# Mutating a nanobody against nitrogen regulatory protein P-II

The target is nitrogen regulatory protein P-II from the Terrabacteria group.

Target sequence: MKKMTKIEIITRPEKLEALKEALNKIGVTGMTVTQVLGYGLQKGHREVYRGSEYTVNLVPKVKVEIVVCEVPVEKVIDTAKTVCRTGNVGDGKIFVYGIDNAVRIRTGEEGDSAIIDPADFHVLNS

Starting nanobody, numbered sequentially rather than by an antibody scheme: QVQLQESGGGLVQAGGSLRLSCAASGNISSIDEMGWYRQAPGKEREFVAAILSTGVANYADSVKGRFTISRDNAKNTVYLQMNSLKPEDTAVYYCASNFTKYWGQGTQVTVSS

Predicted starting complex, target first:
Amino acid sequence: MKKMTKIEIITRPEKLEALKEALNKIGVTGMTVTQVLGYGLQKGHREVYRGSEYTVNLVPKVKVEIVVCEVPVEKVIDTAKTVCRTGNVGDGKIFVYGIDNAVRIRTGEEGDSAIIDPADFHVLNS
Amino acid sequence: QVQLQESGGGLVQAGGSLRLSCAASGNISSIDEMGWYRQAPGKEREFVAAILSTGVANYADSVKGRFTISRDNAKNTVYLQMNSLKPEDTAVYYCASNFTKYWGQGTQVTVSS
């Protein structure tokens, strides 16, 4: 059974479509997207921290969750880093988790079988 | 263990174009991400553009629509086509790979008004 890894990408909402396309190119076909609010520092407002002014606000973000076993984790991370970067505060973070098990509800398949798509499955989803 | 060599910098008039090249050598099998950064005098080095071997690219907002990054995977070379250049584009341009793990020596781009 291949090791399963969950990758959670929290980033700017406007990056979502480019991220989806880029991840699809490397073989990621399943993802869950949630709209979230991120708490963080922003420049140019009245909170002074170590000589710089910052605003602390909740800012709209998206959370993209992916589980992989065949697509290399580092390739997912590198893709997300490349696509989501602007160079500015608020580009987001990527969290990586080990997964003990996965279960496909429709079939009862467990482990990596539950997350691997059949070879021609893309015809139905493209 | 990756070496990067930039070329193509120079002096150009505002509104002009330049094309930068960066050839990678050494342990090239470890390279997927390649990109360009720039540093103007008295400023911090800033992101310009990056590209993956799949062709997926991203750009800093300040250069979108004017600069194009591309790559030749067979030659392990990345290119930055810079059009509609402005004096504020004046900087030393650095090639980087593996998310800034490896850096080239830099090439000067000067845009005169």

Every structure and every verdict on binding here comes from prediction, not measurement.

## CDR1

Q: Assume the binder mutates from D to K at position 32. Is binding predicted to drop?

A: No, it is predicted to stay about level. D32 sits near another negative side chain, the target's D78, whereas K32 forms salt bridges with target E74 and D78. The charges match better, yet no clear gain follows, which the contacts do not explain. The starting design remains the template on which the next design is built.

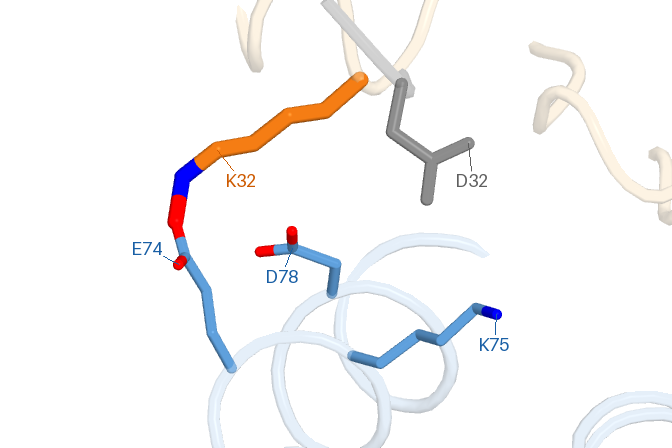
D to K at position 32, with the old side chain in gray, the new one in orange and target E74, K75 and D78 in blue. The close-ups each come from a single predicted structure, whose polar contacts are dashed; the text counts only contacts that most of the models share.

Q: Does I to T at position 28 impair binding?

A: No, predicted binding is left about intact. Neither side chain keeps a contact with the target, which probably makes the added polarity easy to accept. The binder's N58 loses a hydrogen bond to the backbone of target V83 at no evident cost. The template keeps I28.

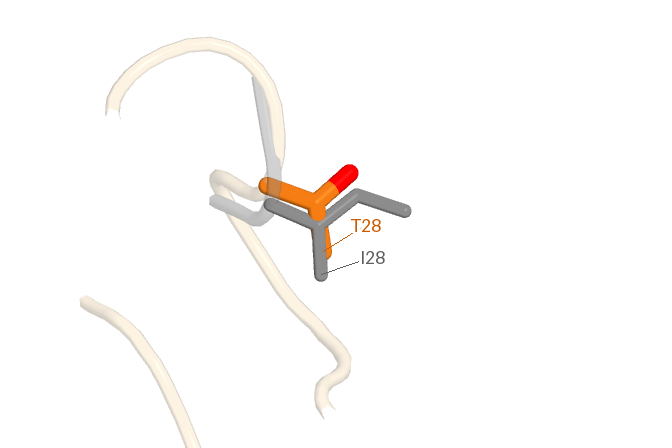
I to T at position 28, with no target residue near enough to draw.

## CDR2 and CDR3 along the target's helices

Q: Do L to P at position 52, in CDR2, and F to M at position 99, in CDR3, make a better or a worse binder?

A: A worse one, by prediction. In the template, L52 rests against target T79 and T82, and F99 against D78 and K81 of the same helix. The mutant cannot be placed reliably, so its contacts are unknown. Proline restricts the backbone and methionine lacks a flat ring, so either could be responsible. Neither is kept.

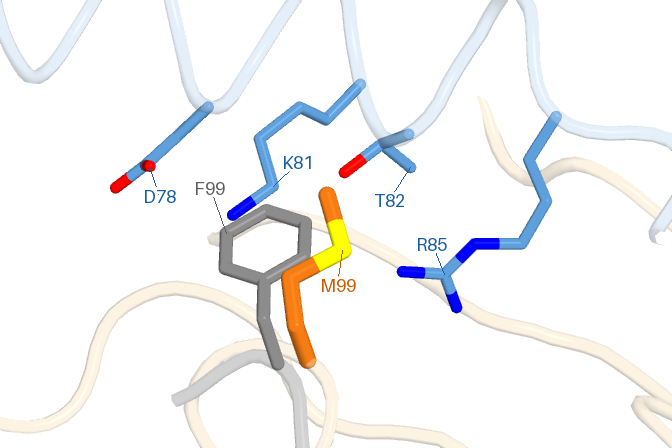
F to M at position 99, overlaid on the template's pose beside target D78, K81, T82 and R85.

Q: How would L to S at position 52, alone, change engagement with the target?

A: It weakens predicted engagement, and the binder's placement becomes uncertain. Leucine can cover the methyl groups of threonines such as target T79 and T82, while serine is probably too short and polar to do so. L52 stays.

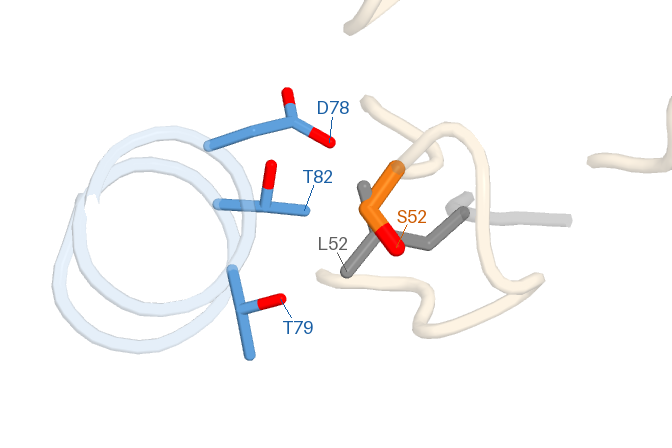
L to S at position 52, with target D78, T79 and T82.

Q: If the template acquires T to G at position 54, which way does binding move?

A: Downward, the prediction says. T54 only grazes target K25 and I26, and the glycine design has no dependable pose, so contacts explain little. Glycine may make CDR2 too flexible to hold its shape. The template is unchanged.

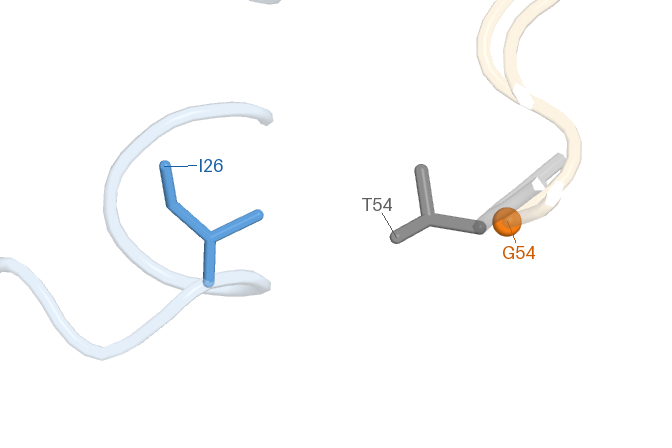
T to G at position 54, next to target I26.

Q: Assume S to T at position 53 is introduced. Is binding predicted to drop?

A: No, it is predicted to rise. S53 has no lasting contact, while T53 forms a hydrogen bond with target K75. Both carry a hydroxyl, and threonine's branching may hold it in a more useful orientation. This design becomes the template.

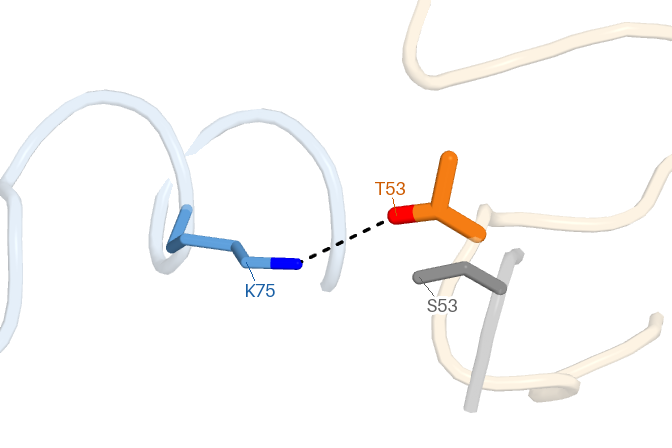
S to T at position 53, with target K75.

Q: Do D to Q at position 32, in CDR1, and L to R at position 52 impair binding?

A: Yes, predicted binding is badly impaired. The template's D32 lies near the like-charged target D78, and its L52 now leans on D78, T79 and T82. No trustworthy pose emerges for the mutant. Arginine may put too much length and charge into a snug site, although glutamine's share cannot be separated. Both mutations are dropped.

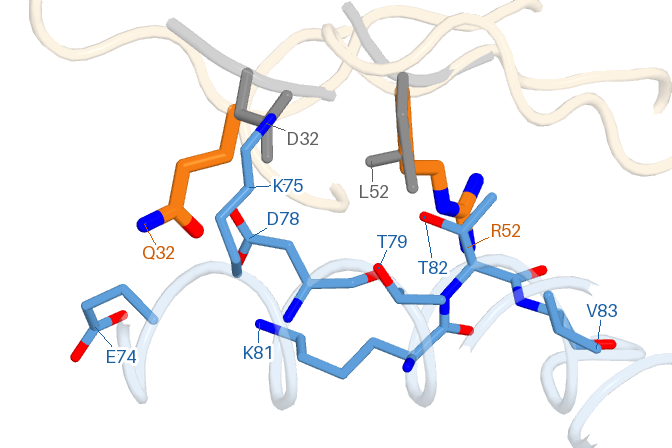
L to R at position 52 and D to Q at position 32, overlaid on the template's pose near target E74, D78, T79 and T82.

Q: Would you expect a better or a worse binder from G to Y at position 55 with V to I at position 56?

A: A better binder is predicted. G55 has no regular partner, whereas Y55 brushes target K25. V56 lies against target A22, and the longer I56 reaches K25 as well. The binder's T54 also settles against target I26. Broader nonpolar contact plausibly helps, since even lysine offers a hydrocarbon stem, but this design alone cannot divide the credit. Both mutations enter the template.

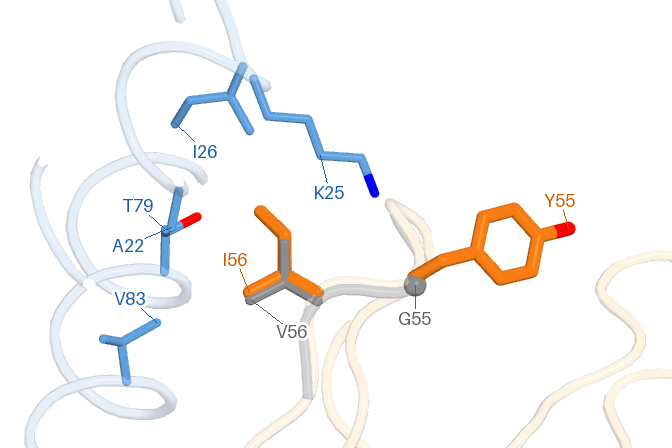
G to Y at position 55 and V to I at position 56, with target A22, K25, I26, T79 and V83.

Q: How would A to P at position 50 with T to R at position 54 change engagement?

A: They greatly weaken predicted engagement. In the template, A50 just reaches target T82, while T54 contacts target I26 and has a backbone hydrogen bond with K25. The new contacts cannot be read with confidence. Proline could distort the strand leading into CDR2, or arginine could be repelled by target lysines such as K75. Neither is carried forward.

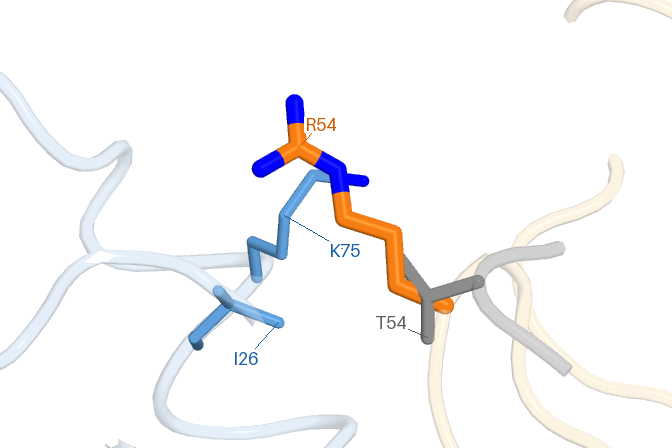
T to R at position 54, overlaid on the template's pose beside target I26 and K75.

Q: Suppose the template acquires I to V at position 56. Which direction does binding take?

A: Downward, according to the prediction. Valine keeps the contact with target A22 but no longer reaches K25. The binder's D32 and T54 also lose their packing against target D78 and I26, respectively. Because Y55 is still present, this reversal isolates the value of isoleucine's extra carbon. I56 stays.

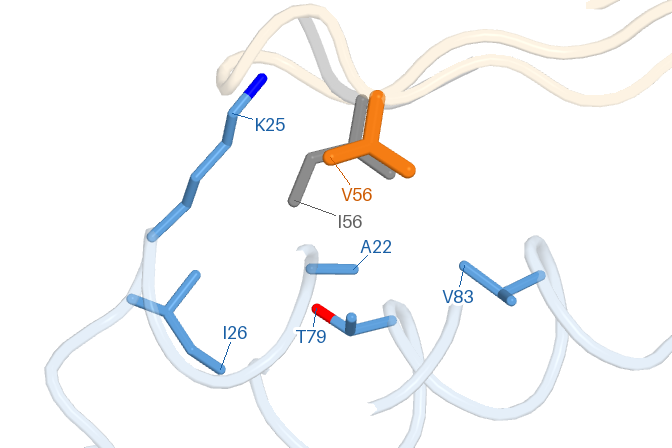
I to V at position 56, with target A22, K25, I26, T79 and V83.

Q: Assume L to Y at position 52 and F to E at position 99 arrive together. Is binding predicted to drop?

A: Yes, it is predicted to drop steeply. L52 and F99 together cover target D78, T79, K81 and T82, and their replacements leave the pose unresolved. Tyrosine may be too bulky for the leucine site, and glutamate would bring negative charge toward target D78. Either could dominate, and the template takes neither.

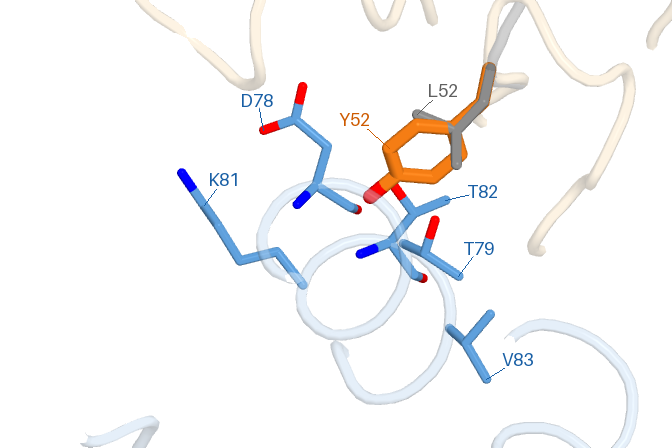
L to Y at position 52, overlaid on the template's pose with target D78, T79, K81, T82 and V83.

Q: Does I to E at position 56 impair binding?

A: Yes, predicted binding is severely impaired. I56 nestles against target A22 and K25, whereas the E56 design has no reliable placement. Although K25 might look like a salt-bridge partner, the site seems to need nonpolar surface, and partly burying a charge near target E21 is probably costly. The template keeps I56.

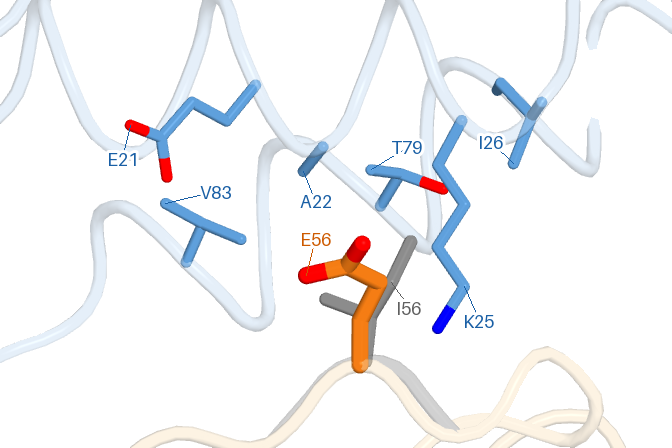
I to E at position 56, overlaid on the template's pose near target E21, A22, K25 and I26.

## Across the three CDR loops

Q: On the present template, does D to K at position 32 give a better or a worse binder?

A: A worse binder is predicted. D32 now packs against target D78 despite their like charges. K32 keeps that packing and forms a salt bridge with target E74, though not with D78 this time, and the binder's T54 loses its packing against target I26. A small shift in fit may explain why a formerly neutral mutation now has a cost. D32 stays.

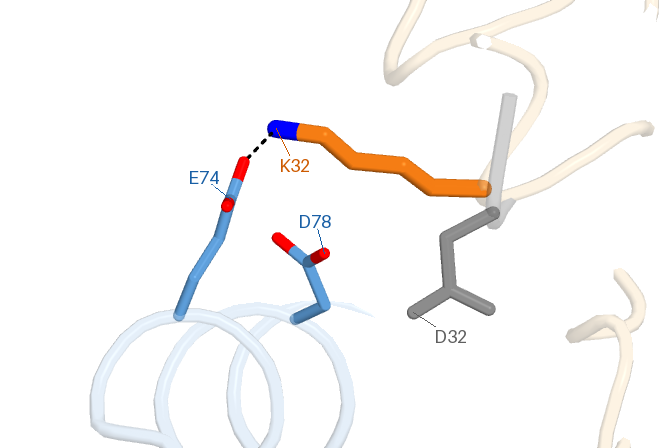
D to K at position 32, with target E74 and D78.

Q: How would T to S at position 54 with A to S at position 57, both in CDR2, change engagement?

A: They strengthen predicted engagement. The contacts do not show why. T54 has a backbone hydrogen bond with target K25 and rests on I26, while S54 only skims both. Neither A57 nor S57 touches the target consistently. The gain belongs to the pair, and both join the template.

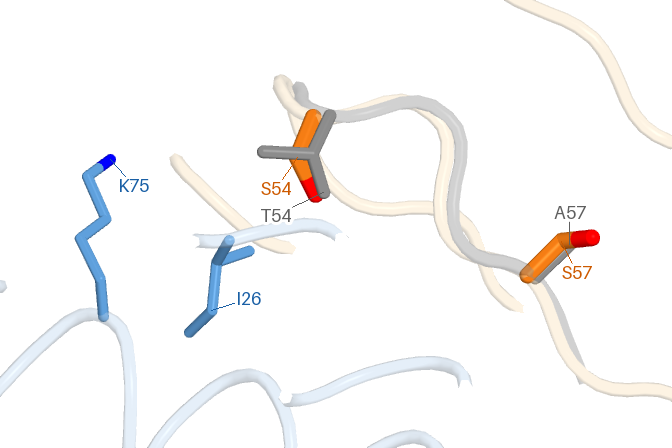
T to S at position 54 and A to S at position 57, with target I26 and K75.

Q: If the template acquires A to Y at position 50 and I to H at position 56, where does binding go?

A: Far downward, by prediction. A50 makes glancing contact with target T82, and I56 sits against A22 and K25. The mutant's pose is too uncertain to interpret. Tyrosine may crowd a space sized for alanine, and histidine may be too polar to replace isoleucine. Both are discarded.

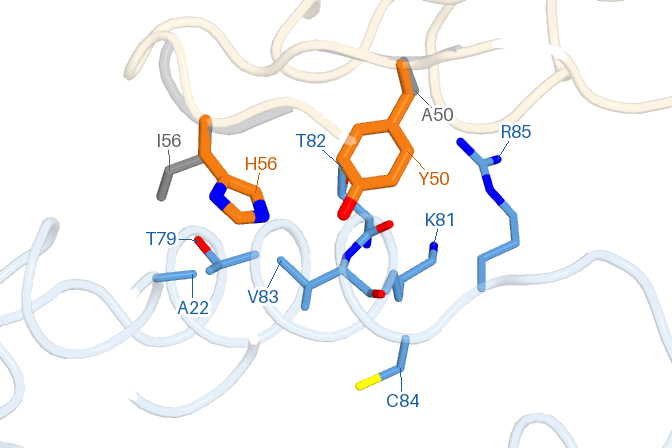
A to Y at position 50 and I to H at position 56, overlaid on the template's pose near target A22, T79, T82, V83 and R85.

Q: Assume S to E at position 54 is introduced. Is binding predicted to drop?

A: No, it is predicted to stay roughly level. S54 lightly touches target K25 and I26, while E54 holds no contact, so its charge may face solvent. Elsewhere, the binder's Y55 gains packing and a backbone hydrogen bond with target K25, and its F47 meets target T86. In exchange, I56 loses its packing on target K25, and D32 on target D78. These shifts may cancel. The template keeps S54.

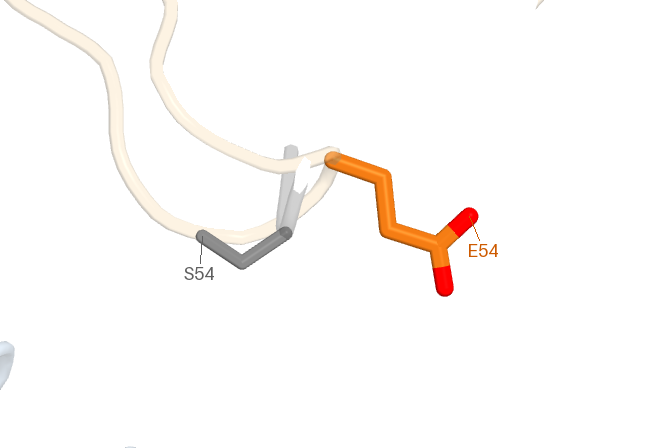
S to E at position 54, with the old binder overlaid on the new pose and no target residue near enough to draw.

Q: Does T to Q at position 100, in CDR3, impair binding?

A: No, it improves predicted binding. T100 has no persistent contact, and the longer Q100 just reaches target R85. A neutral polar amide is a reasonable neighbor for arginine, but so faint a contact hardly explains the gain. The mutation is kept.

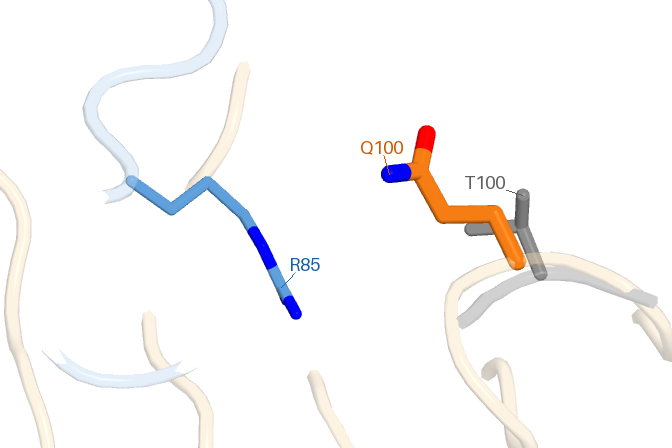
T to Q at position 100, with target R85.

## The whole interface

The best design carries T53, S54, Y55, I56, S57 and Q100. It is predicted to bind far better than the start, with a confidently modelled interface.

Final sequence: QVQLQESGGGLVQAGGSLRLSCAASGNISSIDEMGWYRQAPGKEREFVAAILTSYISNYADSVKGRFTISRDNAKNTVYLQMNSLKPEDTAVYYCASNFQKYWGQGTQVTVSS

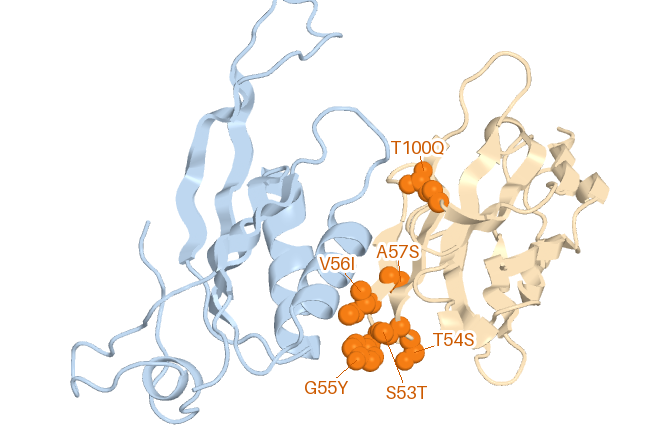
The final complex, with the target in pale blue, the binder in pale orange and side chains that differ from the start as orange spheres.

The predictions favor well-fitted nonpolar side chains against the target's helices. In the final design, the binder's L52 covers target D78, T79 and T82, its I56 meets A22, T79 and T82, and its Y55 lies against K25. The binder's F99 covers target D78 and K81, though it is never mutated alone.

Polar contacts complete the interface, all from positions left untested. The binder's N58 hydrogen-bonds to target K15 and to the backbone of T82, V83 and R85. Target R85 also receives a salt bridge from the binder's E33, a hydrogen bond from framework Y37 and packing from framework F47.

Around this core, the predictions favor threonine at binder position 53, glutamine at 100 and the serines at 54 and 57 as a pair. They give no reward for new salt bridges from lysine at 32. They disfavor glycine at 54, serine at 52, and valine or glutamate at 56, as well as every tested pair that replaces A50, L52 or F99.